Antibody Fv variants against FlbD

Target, flagellar protein FlbD from Micrococcales: MIVVTRLNDRQFAINPDLIERIHVNPDTTLVMVDGAKYIVTESMTEVIDRIAYYRARVIALAHSGAAVDSGPQLGIVSDLDDSADRAEQAVPLRPRKI

Starting Fv, numbered sequentially along each chain: VH: QVQLVQSGAEVKKTGSSVKVSCKASGYSIDNSVIHWVRQAPGQALEWMGHFLVSGSTAKYNDKFKGRVTLTVDRSMSTAYMELSSLRSEDTAMYYCKTYVDDEYYWGQGTMVTVSS VL: DIVMTQSPDSLAVSLGERATINCKSSQSLLDSQEGEYALTWYQQKPGQPPKLLIYWGSIRQSGVPDRFSGSGSGTDFTLTISSLQAEDVAVYYCQNYMRLPLTFGQGTKVEIK

All structures and binding outcomes here were computed, and none were measured.

Variant 1. Heavy-chain N31L + light-chain W56H was predicted to be tolerated, and the starting design remained the parent. In CDR-H1, N31 had only grazed target Q11, and leucine found no lasting contact. In CDR-L2, W56 had rested against target R6, whereas the smaller histidine just brushed R6 and N8. The salt bridge to R6 passed from light-chain E34 to E36, which may have kept that arginine adequately held.

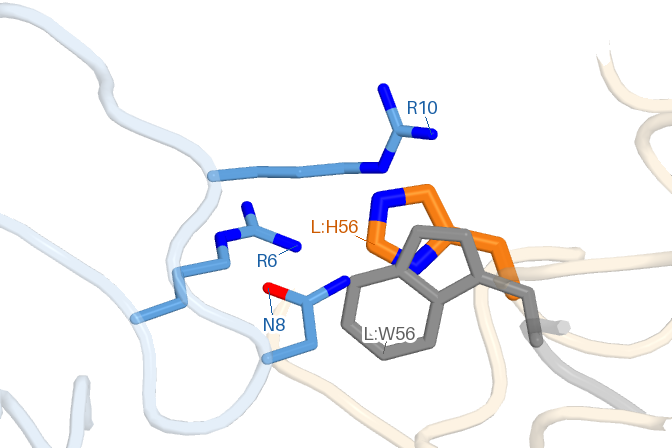
Light-chain W56H beside target R6, N8 and R10, with the old side chain gray, the new one orange and target residues blue. Here and below, any dashes link polar atoms that lie close in one sampled model; the text follows the consensus of the predictions, so the two can differ.

Variant 2. Light-chain Q33M + Y97M left computed binding about level and was not kept. In CDR-L1, methionine retained glutamine's contact with target Y38 and traded A36 for F12. In CDR-L3, M97 still met target N8 but lost tyrosine's contact with L7. Light-chain E34 also lost its salt bridge, perhaps offset by gains such as a hydrogen bond from heavy-chain Y104 to target D9.

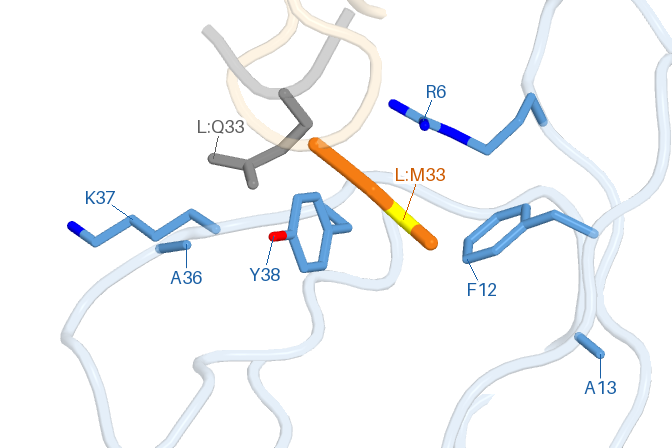
Light-chain Q33M among target residues including F12, A36 and Y38.

Variant 3. Light-chain L100V + L102I was expected to leave affinity unchanged, so the parent stood. Both swaps exchanged similar aliphatic side chains in CDR-L3. V100 lay against target L7 and D27 as leucine had, keeping the backbone hydrogen bond to D27, while position 102 still only skimmed L7.

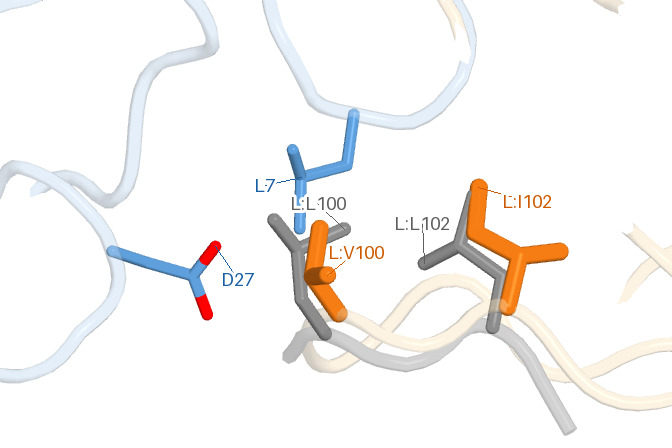
Light-chain L100V + L102I next to target L7 and D27.

Variant 4. With heavy-chain G55Q + light-chain R99K, computed binding went down. In CDR-H2, glycine's backbone hydrogen bond to target E46 gave way to glutamine contacts with E42 and E46 and hydrogen bonds to S43. Nearby, heavy-chain L52 lost target E42. The lysine in CDR-L3 kept arginine's faint contacts, so a disturbed CDR-H2 fit seemed the likelier cause, though neither swap was tested alone. Both were dropped.

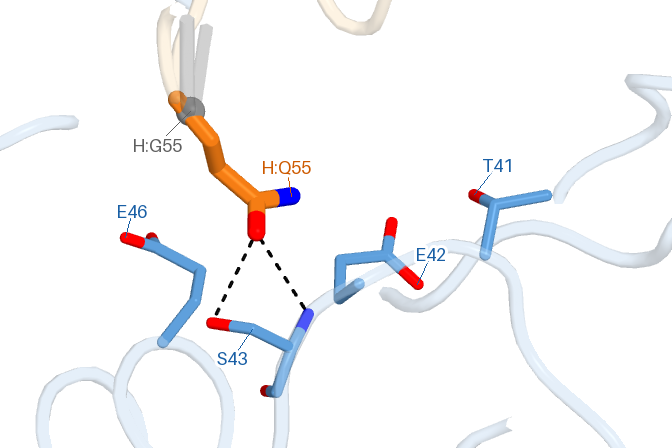
Heavy-chain G55Q near target T41, E42, S43 and E46, with the old binder laid onto the new pose.

Variant 5. Heavy-chain L52I + light-chain Y55P was predicted to be damaging and was discarded. L52 in CDR-H2 had covered target T41 and E42, but isoleucine reached only T41. Framework Y55 had lain against target R10, a contact proline did not maintain, although light-chain W56 now met that arginine. Either loss could have mattered, as could proline's restriction of the backbone.

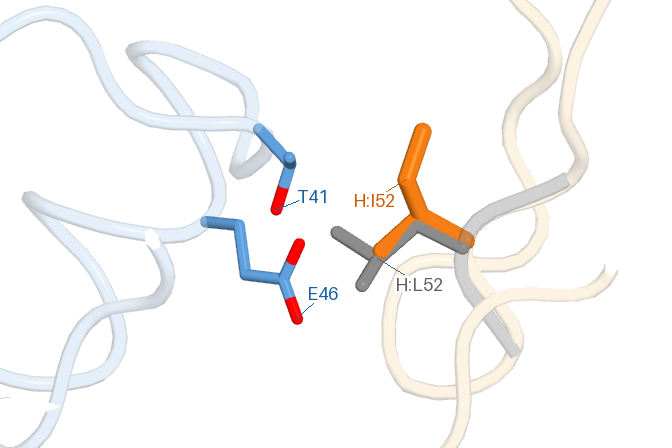
Heavy-chain L52I near target T41 and E46, with the old binder superposed on the new pose.

Variant 6. Heavy-chain V33N + light-chain L100Y made little difference to predicted binding and was not adopted. Position 33 in CDR-H1 stayed at the fringe of target T5, D9 and T41. Y100 kept leucine's contacts with target L7 and D27 but lost the backbone hydrogen bond. A new salt bridge from heavy-chain K59 to D27 may have helped balance this and some losses in CDR-H2.

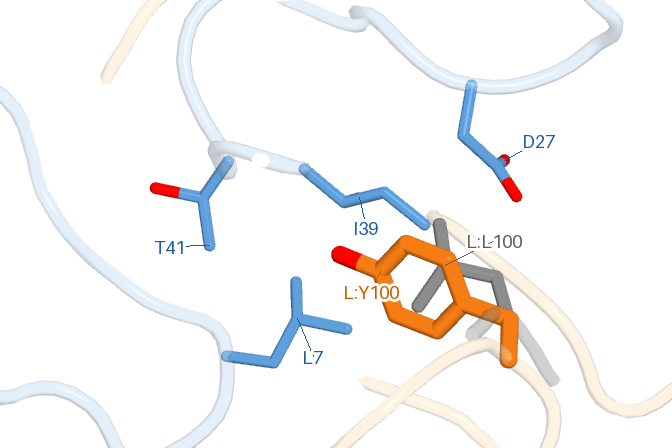
Light-chain L100Y with target L7, D27, I39 and T41.

Variant 7. Heavy-chain L52Y + Y99W was expected to be a weaker binder than the parent, which was retained. Y52 kept leucine's contacts, reached target E46 and added hydrogen bonds to E42 and R50. In CDR-H3, tryptophan still lay against target D9 and R10 but lacked tyrosine's hydrogen bond to R10. That loss or the extra bulk at either site may have outweighed the added bonds.

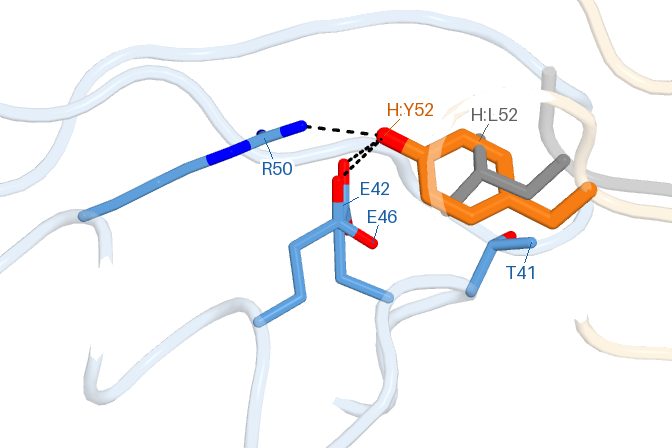
Heavy-chain L52Y with target T41, E42, E46 and R50.

Variant 8. Heavy-chain Y104F + light-chain E34R was predicted to be severely damaging and was rejected. The complex could not be modelled reliably, leaving only the old contacts as evidence. Y104 in CDR-H3 had touched target D9 and hydrogen-bonded to the N8 backbone, while E34 in CDR-L1 had formed a salt bridge with target R6. Removing the hydroxyl and placing a positive charge near R6 were both plausible causes.

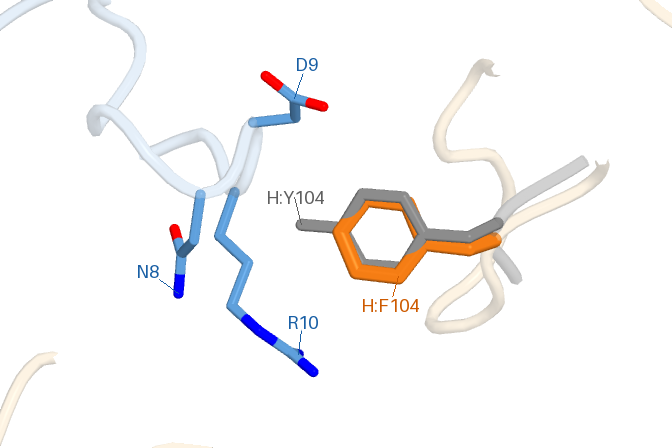
Heavy-chain Y104F beside target N8, D9 and R10.

Variant 9. For heavy-chain D102Y + light-chain L102F, computed binding went down steeply, and the parent stayed. No trustworthy binding arrangement emerged. D102 in CDR-H3 had made a salt bridge with target R10, which neutral tyrosine could not replace. L102 had only brushed target L7, but phenylalanine may have been too large there. The two effects could not be separated.

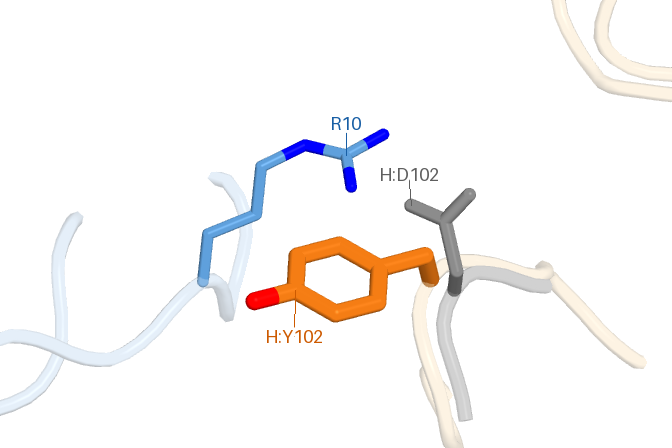
Heavy-chain D102Y beside target R10, with the variant laid onto the parent's pose.

Variant 10. Heavy-chain L52G + light-chain R99Q was expected to reduce affinity and was set aside. Glycine gave up leucine's contacts with target T41 and E42. R99 had merely skimmed target L7, D27 and I39, and glutamine still skimmed L7. The missing leucine side chain therefore looked like the greater cost.

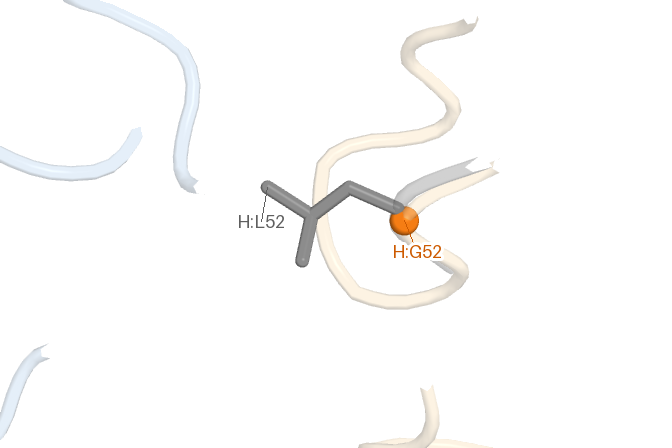
Heavy-chain L52G, with the old binder laid onto the new pose and no target residue near enough to draw.

Variant 11. Heavy-chain L52H + Y99R lowered computed binding and was not carried forward. Histidine preserved leucine's contacts and added hydrogen bonds to target T41, E42 and E46. R99 stayed against target D9 and R10 and bonded to the N8 backbone, but brought a positive charge close to R10, which also lost contact with light-chain Y55. Repulsion may have contributed, as may a poorly suited ring at heavy-chain 52.

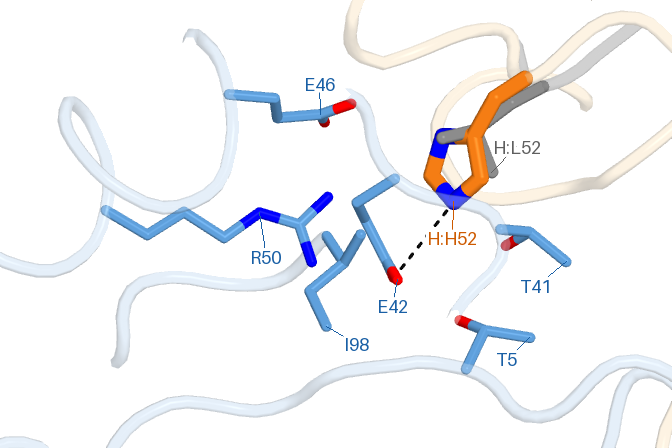
Heavy-chain L52H among target residues including T41, E42, E46 and R50.

Variant 12. Heavy-chain S54D + Y104L was predicted to be damaging, leaving the parent in place. S54 in CDR-H2 had hydrogen-bonded to both target E46 and R50. Aspartate formed a salt bridge with R50 but sat near the like charge of E46, a probable drawback that a neutral hydroxyl avoided. Meanwhile, L104 lost tyrosine's hold on target N8 and D9, so either swap could have been responsible.

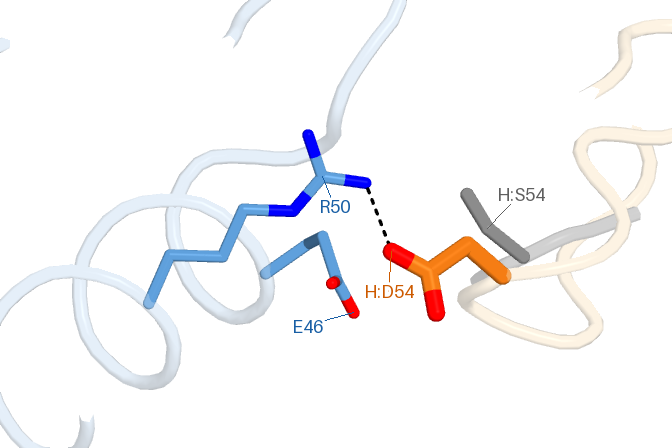
Heavy-chain S54D with target E46 and R50.

Variant 13. Light-chain Q33A + Y97E was predicted to be advantageous and became the parent. Alanine kept the contact with target Y38 and lost A36, while glutamate kept target N8 and lost L7. Elsewhere, heavy-chain Y104 gained a hydrogen bond to target D9 and light-chain W56 settled against N8, while heavy-chain H50 left T41. The same gains had appeared in variant 2 without benefit, so the contacts did not explain the result.

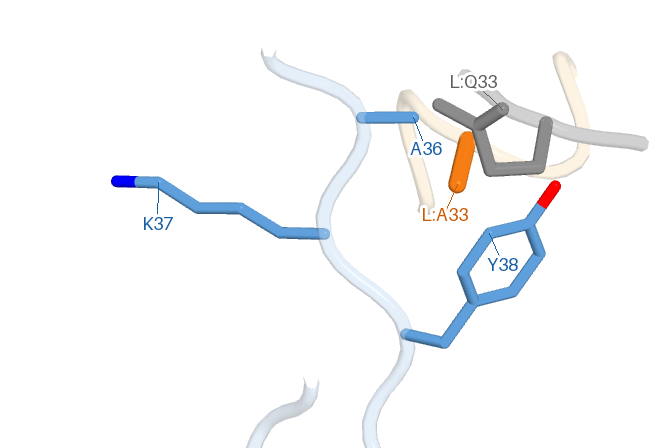
Light-chain Q33A beside target A36, K37 and Y38.

Variant 14. Heavy-chain L52M + Y99W was predicted to be tolerated but did not displace the new parent. Methionine covered target T41 and E42 as leucine had. W99 stayed against target D9 and R10 without tyrosine's hydrogen bond, and heavy-chain D102 lost its salt bridge to R10. Comparison with variant 7 suggested that position 52 accepted a flexible hydrophobic chain more readily than a ring, although the parents differed.

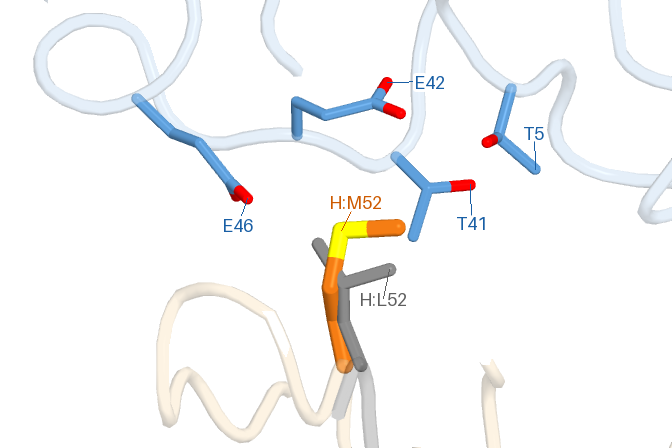
Heavy-chain L52M with target T5, T41, E42 and E46.

Variant 15. Heavy-chain S54T + light-chain Q61R was expected to be a weaker binder and was dropped. Threonine kept serine's hydrogen bond to target R50 but not the one to E46. In the parent, Q61 in CDR-L2 had hydrogen-bonded to target R10, whereas arginine made no stable contact, possibly because the like charges repelled. Either lost bond could have accounted for the decline.

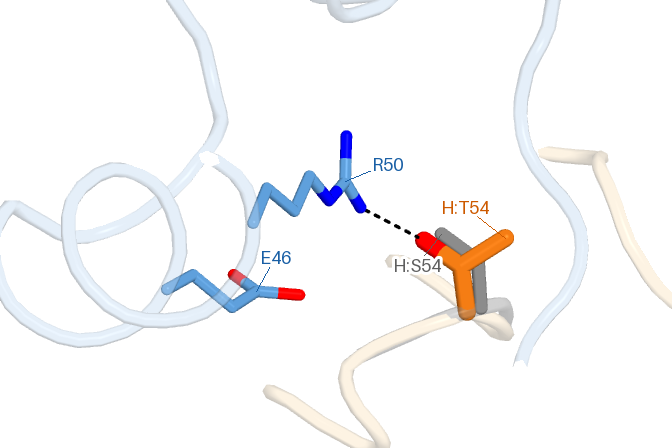
Heavy-chain S54T near target E46 and R50, with the old binder superposed on the new pose.

Variant 16. Heavy-chain Y99M + light-chain E97Y was expected to enhance affinity and was kept. Methionine lay against target D9 and R10 without tyrosine's hydrogen bond, suggesting that bond was dispensable. The restored light-chain Y97 regained target L7 and added a hydrogen bond to its contact with N8, while light-chain W56 let go of N8. Neither swap could be credited alone.

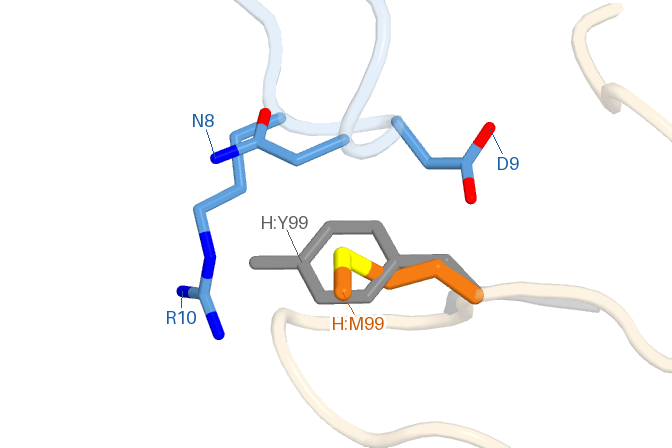
Heavy-chain Y99M beside target N8, D9 and R10.

The best design overall was variant 16: VH: QVQLVQSGAEVKKTGSSVKVSCKASGYSIDNSVIHWVRQAPGQALEWMGHFLVSGSTAKYNDKFKGRVTLTVDRSMSTAYMELSSLRSEDTAMYYCKTMVDDEYYWGQGTMVTVSS VL: DIVMTQSPDSLAVSLGERATINCKSSQSLLDSAEGEYALTWYQQKPGQPPKLLIYWGSIRQSGVPDRFSGSGSGTDFTLTISSLQAEDVAVYYCQNYMRLPLTFGQGTKVEIK

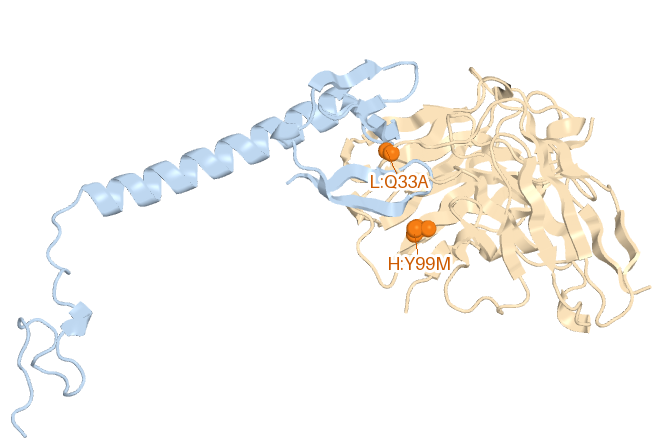
The whole final complex, with the target pale blue, the binder pale orange and side chains that differ from the start as orange spheres.

This design was expected to be a far stronger binder than the start, with moderate confidence in its modelled interface. Because light-chain 97 had returned to tyrosine, the only net swaps were heavy-chain Y99M + light-chain Q33A.

Along target R6 to R10, the predictions favored acidic partners for the arginines: light-chain D31 and E34 for R6, and heavy-chain D102 for R10. Light-chain W56, Y55 and Q61 supported these with aromatic and neutral polar contacts. Target N8 and D9 were held by side chains able to both pack and hydrogen-bond, namely heavy-chain H35 and Y104 and light-chain Y97. The favored combination had flexible, uncharged methionine at heavy-chain 99 and small alanine at light-chain 33. Light-chain 100, over target L7 and D27, accepted leucine, valine or tyrosine.

Around target T41, E42, E46 and R50, the predictions favored leucine or methionine at heavy-chain 52, serine at 54 and glycine at 55. They argued against positive charge near target R6 or R10, negative charge near target E46, replacing heavy-chain D102 or Y104, and enlarging CDR-H2 residues for extra hydrogen bonds. Since every variant paired two swaps, each single-position preference remained an inference.